# A minibinder for a DUF302 protein, swap by swap

The target is a DUF302 domain-containing protein from Ferroplasmaceae.

Target sequence: MFLKYKSVHTFEETVKLATDFIKSKGITVFSIIDHRKNADNAGLEMQNETLILFGSPVVGTLLMKENPEIGIELPSKLLIYSTNSDVYILYKDPEEFLKVYAIRESTDAIEKLKMLYKQIVEQVI

Starting binder, the first baseline: SEEEERALLRRQLAVLSKLADLYMAAMDNPDESDDTLEYLRRRYRRADREFERLRRELQRRRRRRRQ

Structure prediction before any mutation:
């Protein structure tokens, strides 16, 4: 299930606020994928849309040691996009990973991911 | 007013963010008691429910004003 929130900031400000917050927590931003830039480089038009890949090796390793299949969900991803002048922030709820990947030992890691996502959302709503 | 509504949400966000920091720090402390962890988890989840309730209520008010 995806969780989606409307930002009160511009697209560019929303990306910056989310990225700055993640870095302020000492969490690595692995990649920022600018889909509109990629489309523009191919001569195509699209809305502003950016995917932020981030994570902590410690949290990720604990989860993947418990169930290697959860690695398909990692690193954590946050999607920011605009449509009709509205800006949205969207992510998968990590709570779903408990059942899907049968996580029973690393529940604290899942709870931390849930809290981190909410704190990021709190920067922009 | 919308400004007042936004201020209410930001106050709740500040509470929620502080509780999240406290709860995460407690989870990382090997000497922390289970009672303290349970207390912080309950406080965080209560604050989160109150924040989402307020956000949904204000969103409904904005929709009604547009209609």
């Amino acid at each position: 299930m995806f969780l989606k929130y409307k930002s009160v900031h511009t697209f560019e400000e929303t990306v910056k606020l989310a990225t700055d917050f993640i870095k302020s927590k000492g969490i690595t931003v692995f990649s920022i994928i600018d889909h509109r830039k990629n489309a523009d480089n191919a001569g195509l038009e699209m809305q502003n849309e950016t995917l932020i890949l981030f994570g902590s090796p410690v949290v990720g390793t604990l989860l993947m040691k418990e169930n290697p299949e959860i690695g398909i969900e990692l690193p954590s991803k946050l999607l920011i996009y605009s449509t009709n002048s509205d800006v949205y922030i969207l992510y998968k709820d990590p709570e779903e990973f408990l059942k899907v990947y049968a996580i029973r030992e690393s529940t604290d890691a899942i709870e931390k991911l849930k809290m981190l996502y909410k704190q990021i959302v709190e920067q922009v709503i | 007013s919308e400004e007042e509504e936004r201020a209410l949400l930001r106050r709740q966000l500040a509470v929620l963010s502080k509780l999240a920091d406290l709860y995460m720090a407690a989870m990382d402390n090997p000497d922390e008691s289970d009672d303290t962890l349970e207390y912080l988890r309950r406080r965080y989840r209560r604050a989160d429910r109150e924040f989402e309730r307020l956000r949904r209520e204000l969103q409904r008010r904005r929709r009604r004003r547009r209609q």

All structures and binding outcomes here are computed predictions, not measurements.

## The binder's first helix

Step 1 swaps binder Asp28 to Ser, and the variant shows a large loss of predicted affinity compared with the baseline. Asp28, on the first helix, forms a salt bridge with target Lys112. Serine is shorter and uncharged, so losing that pairing is a likely cause. The variant has no reliable placement on the target, which leaves only the old contacts to reason from.

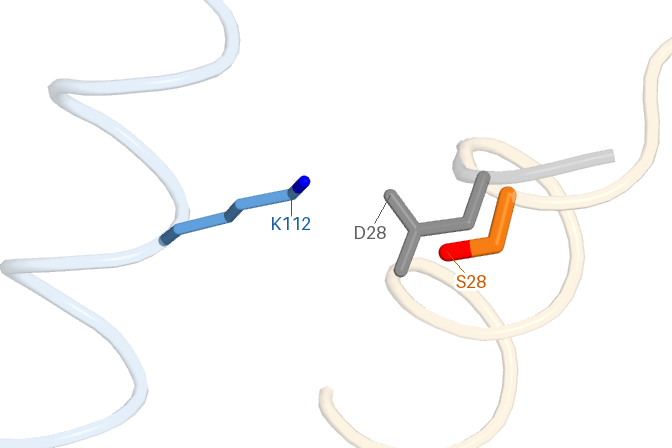
Binder Asp28 to Ser beside target Lys112, with the old side chain in gray, the new one in orange and the target's residues in blue. Dashes in these pictures mark polar contacts in a single prediction; the description keeps to bonds found in a majority of the models.

Step 2 changes binder Ala20 to Thr, which on this prediction would make binding weaker. The alanine's methyl group rests against target Met115 and Gln119. Threonine's contacts are uncertain, but it is bulkier and branches close to the backbone, so it may crowd this spot or strain the helix.

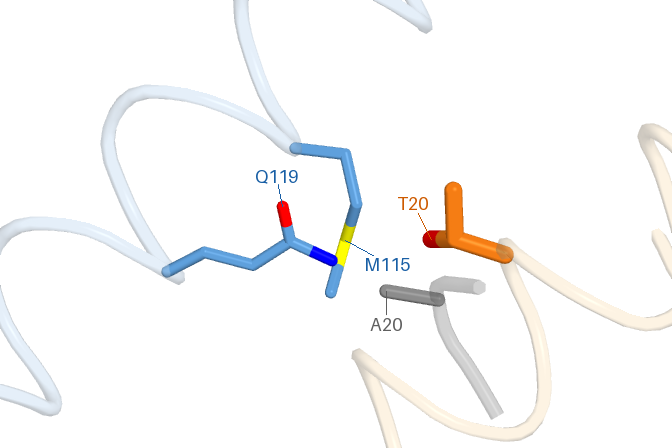
Binder Ala20 to Thr, with target Met115 and Gln119.

In step 3, swapping binder Ser17 to Tyr greatly weakens predicted binding. Ser17 is joined to target Gln119 by a hydrogen bond involving the backbone, which suggests that the chains run close together here. A large aromatic ring may not fit between them, though the modelled complex is too uncertain to show a clash.

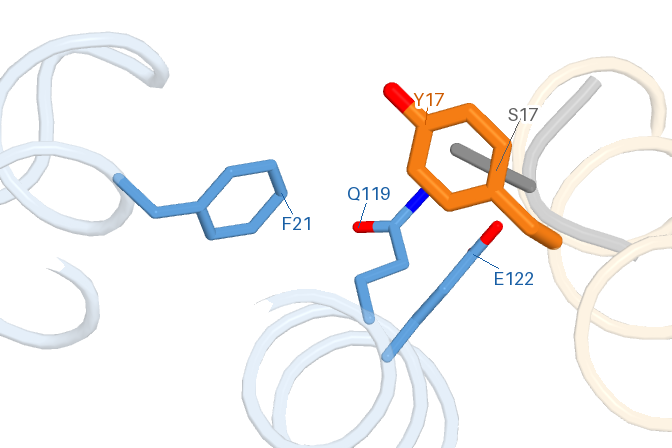
Binder Ser17 to Tyr, with target Phe21, Gln119 and Glu122.

Step 4 builds the binder's Asp28 to Gly variant, and it is predicted to be a weaker binder than the baseline. Like serine, glycine cannot make the salt bridge to target Lys112, and again no dependable pose emerges. Both results point to the value of the negative charge. The contacts do not explain why glycine costs less than serine.

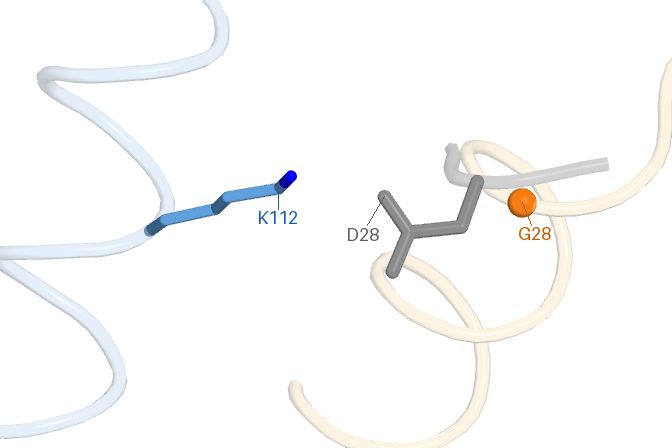
Binder Asp28 to Gly, with target Lys112.

In step 5, the binder carrying Met27 to Tyr shows a steep drop in predicted affinity. Met27 lies against target Asp108 and Lys112, just beside that salt bridge. A flexible methionine can mold itself along the carbon portions of charged side chains, and a rigid ring may be unable to follow. Where the tyrosine would sit is unresolved.

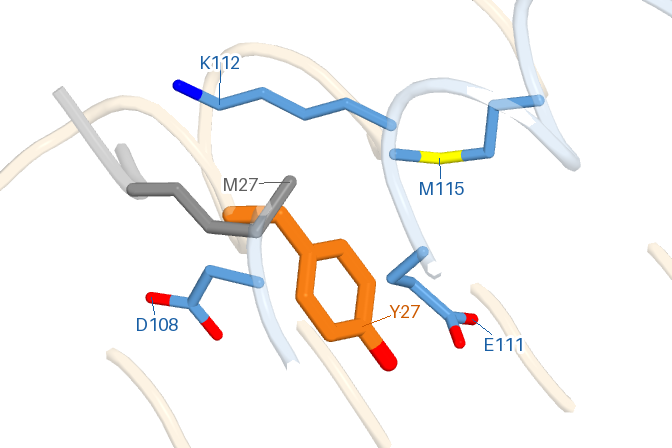
Binder Met27 to Tyr, laid onto the earlier design's pose, with target Asp108, Glu111, Lys112 and Met115.

## Around target Ile125

Step 6 swaps Phe51 to Met on the binder's second helix. On this prediction, binding would be much weaker. Phe51 makes a nonpolar contact with target Ile125, while the variant cannot be placed with confidence. Since methionine is also hydrophobic, the result suggests that the ring's breadth and rigidity matter as well.

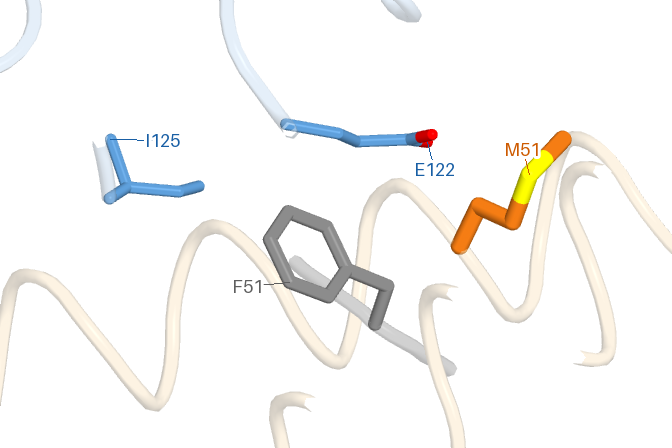
Binder Phe51 to Met, with target Glu122 and Ile125.

Step 7 swaps binder Leu13 to Ala, and the computed effect is to weaken binding sharply. From the first helix, Leu13 reaches target Glu122 and Ile125. Alanine's shorter reach could cost this particular baseline some useful packing. With no trustworthy structure for the variant, however, that falls short of showing that the position requires a large side chain.

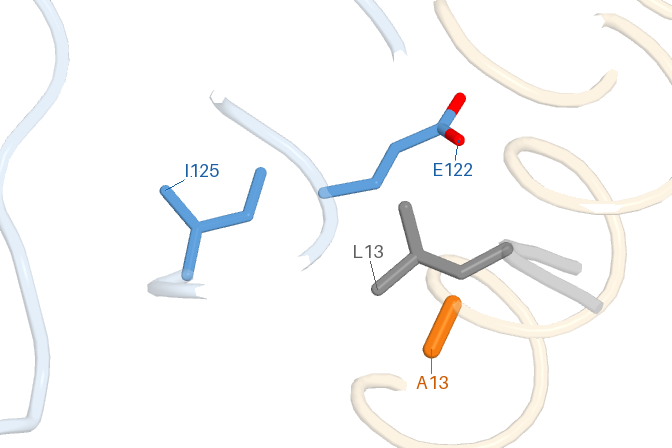
Binder Leu13 to Ala, laid onto the earlier design's pose, with target Glu122 and Ile125.

## Beside target Lys25 and Gln119

Step 8 makes the binder's Asp21 to Ser variant, which is expected to bind more weakly than the baseline. Asp21, on the first helix, forms a salt bridge with target Lys25 and a hydrogen bond with target Gln119. Serine lacks the charge for the first and may be too short for the second, though its position is not reliably predicted.

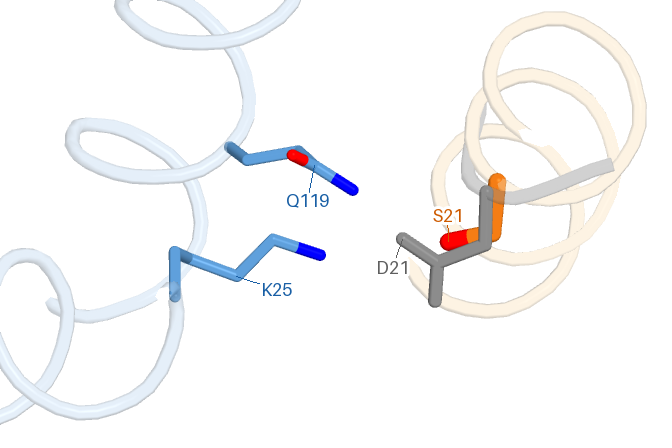
Binder Asp21 to Ser, laid onto the earlier design's pose, with target Lys25 and Gln119.

In step 9, the binder carrying Asp21 to Arg loses predicted affinity. Arginine would put a positive charge near target Lys25, but no clear pose confirms a repulsion. Neutral serine fares similarly, so the simplest inference is that both miss the aspartate's carboxylate. The starting design remains the baseline.

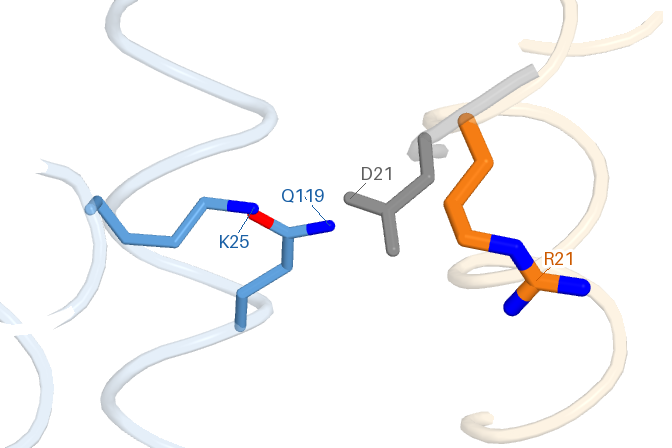
Binder Asp21 to Arg, with target Lys25 and Gln119.

## Along the target's N-terminal strand

Step 10 swaps binder Arg55 to Asn, which on this prediction would make binding stronger. Arg55, on the second helix, leans against target Tyr5. Asparagine keeps that contact and adds a hydrogen bond to the backbone of target Lys4, while binder Phe51 gains contact with target Lys118. A short amide is well suited to pairing with a strand's exposed backbone, which may account for the gain. Asn55 joins the baseline.

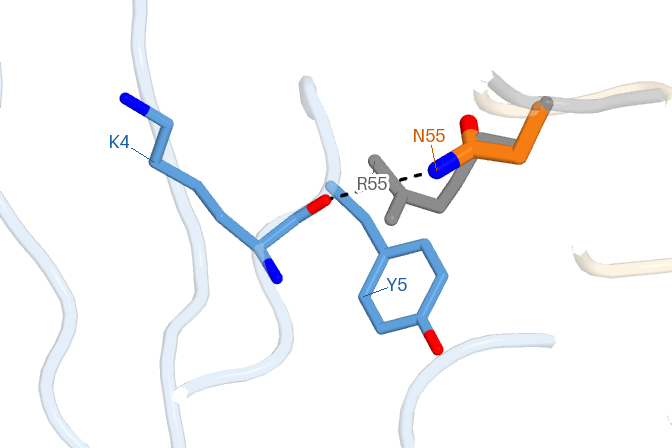
Binder Arg55 to Asn, the old binder laid onto the new pose, with target Lys4 and Tyr5.

## The first helix at target Met115

In step 11, swapping binder Tyr23 to Lys severely weakens modelled binding. In the current baseline, the tyrosine lies against target Met115. Aromatic rings pair well with methionine, whereas lysine offers only a thin chain with a charged tip. Lost packing is plausible, although the variant's own contacts cannot be trusted.

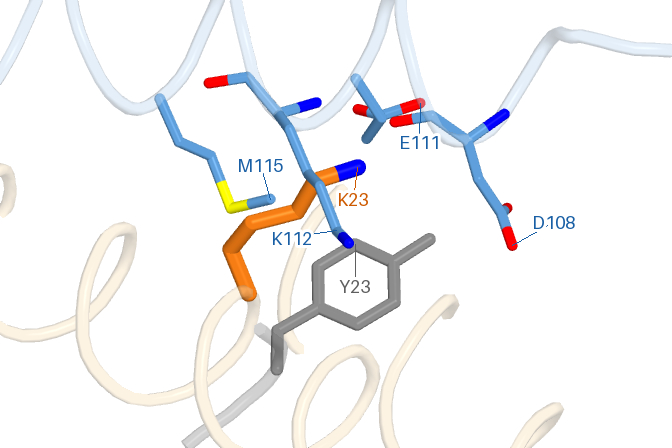
Binder Tyr23 to Lys, laid onto the earlier design's pose, with target Asp108, Glu111, Lys112 and Met115.

Step 12 builds the binder's Tyr23 to Arg variant from the same baseline, and it is predicted to be by far the weaker binder. It too finds no convincing position on the target. Arginine has a flat end group, but apparently neither basic residue can replace an uncharged ring against target Met115. Tyr23 stays.

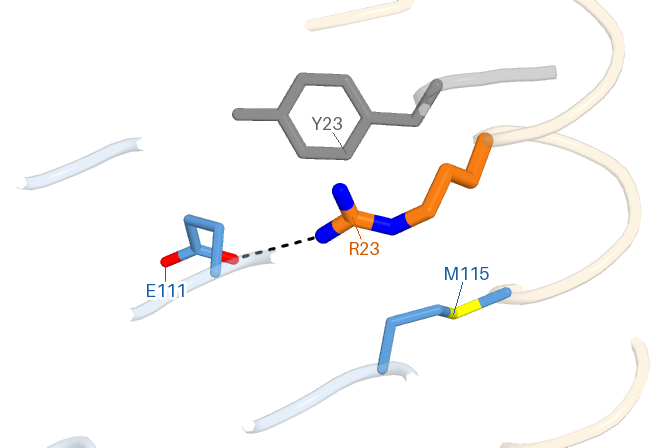
Binder Tyr23 to Arg, with target Glu111 and Met115.

## The second helix and the target's strands and helices

In step 13, the binder carrying Arg62 to Glu gains predicted affinity over the baseline. Arg62 sits against target Lys6, bringing two positive charges together. Glutamate turns that encounter into a salt bridge. It also lies near the negatively charged target Asp86, but the trade appears worthwhile. Elsewhere, binder Gln59 gains a hydrogen bond to the backbone of target Lys4, and binder Arg6 comes against target Lys6. Glu62 is carried forward with Asn55.

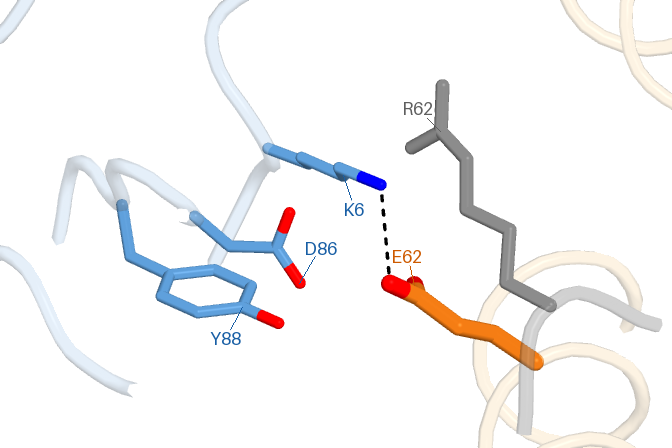
Binder Arg62 to Glu, with target Lys6, Asp86 and Tyr88.

Step 14 swaps binder Tyr44 to Phe, and the computed effect is to strengthen binding. Only a hydroxyl is removed, and both rings touch target Met115. The new contacts appear elsewhere: binder Asp48 forms a salt bridge with target Lys114, binder Glu52 meets target Leu3, and binder Ser17 regains its backbone hydrogen bond with target Gln119. Burying a hydroxyl without a partner is costly, so its removal may let the helices settle better. Phe44 enters the baseline.

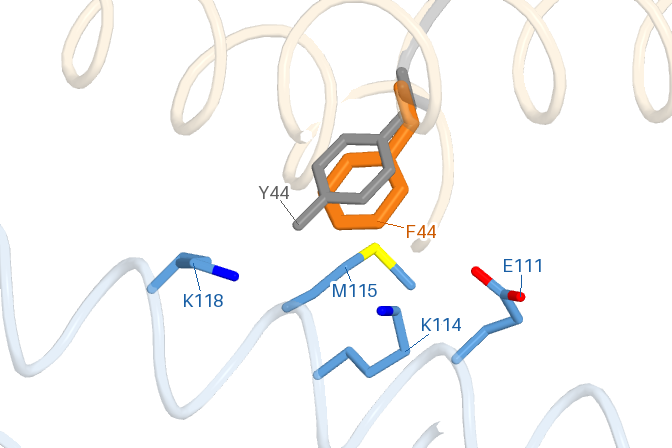
Binder Tyr44 to Phe, with target Glu111, Lys114, Met115 and Lys118.

Step 15 makes the binder's Asn55 to Val variant, which is predicted to be a far weaker binder. Valine touches target Tyr5 and Ile125, but its side chain cannot hydrogen-bond to the backbone of target Lys4. Other contacts shift too: binder Leu9 leaves target Ile125 and binder Leu13 leaves target Lys118, while gains include binder Phe51 against target Val121. Arginine also lacks the bond to the strand, which supports its importance, and valine's poor fit in helices may add to the cost. Asn55 is retained.

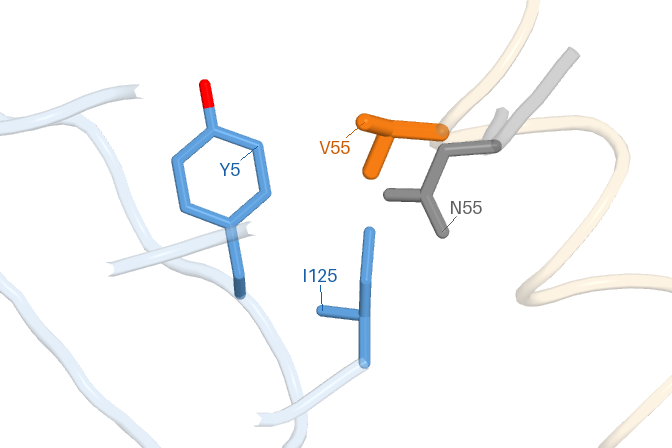
Binder Asn55 to Val, the old binder laid onto the new pose, with target Tyr5 and Ile125.

## The first helix near the target's C-terminus

Step 16 swaps binder Leu13 to Gly, which on this prediction would leave binding about the same. Leu13 now contacts target Lys118, Val121, Glu122 and Ile125, whereas glycine only grazes the last two. Among other shifts, binder Ser17 loses a hydrogen bond to target Glu122, and binder Asp21 gains a salt bridge with target Lys25. Given the large loss with alanine in step 7, the swaps kept since then may have made the interface less dependent on this position, though the contacts do not settle it. The baseline keeps Leu13.

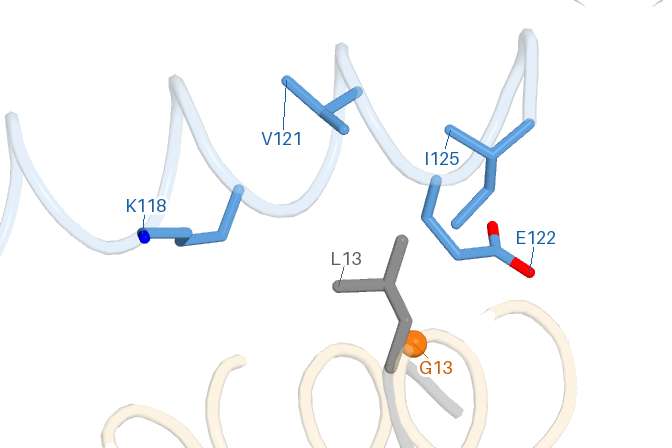
Binder Leu13 to Gly, with target Lys118, Val121, Glu122 and Ile125.

## The whole interface

The best design in the series carries Tyr44 to Phe, Arg55 to Asn and Arg62 to Glu. Its predicted binding ranks far above that of the start, and its interface is modelled with confidence.

Its sequence: SEEEERALLRRQLAVLSKLADLYMAAMDNPDESDDTLEYLRRRFRRADREFERLNRELQRRERRRRQ

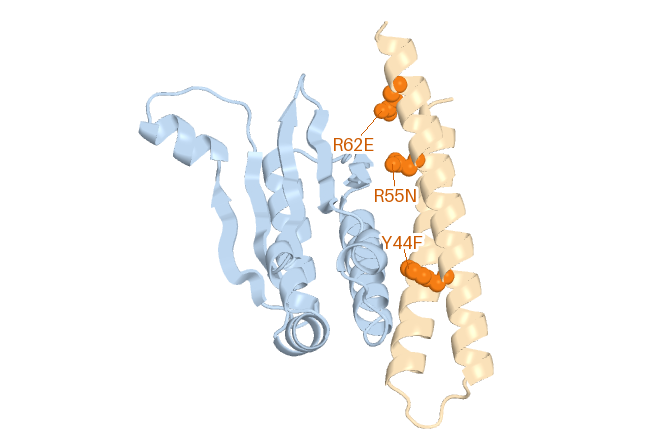
The whole final complex, with the target in pale blue, the binder in pale orange and the side chains that differ from the start as orange spheres.

The predictions favor a binder that surrounds target Met115 with nonpolar surface, including the ring of Tyr23, a small Ala20 and phenylalanine in preference to tyrosine at position 44. They also favor a flexible Met27 on the binder, a compact Ser17 facing target Gln119, and an aromatic Phe51 against target Ile125. The value of binder Leu13 seems to depend on the rest of the interface.

Around that packing, they favor polar side chains matched to specific partners. Binder Asp28 pairs with target Lys112, binder Asp21 with target Gln119 and sometimes Lys25, and binder Glu62 with target Lys6. Binder Asn55 supplies a short amide that reaches the backbone of target Lys4. Binder Arg45, Asp48 and Glu52 also form salt bridges, but no swap tests them.

The changes to avoid, on these predictions, are adding bulk at binder positions 17 and 20, putting a tyrosine at 27, giving up the rings at 23 and 51, and removing the acids at 21 and 28. Along the target's strand, they disfavor facing its Lys6 with arginine at binder position 62, or trading the hydrogen bond at binder position 55 for nonpolar contact.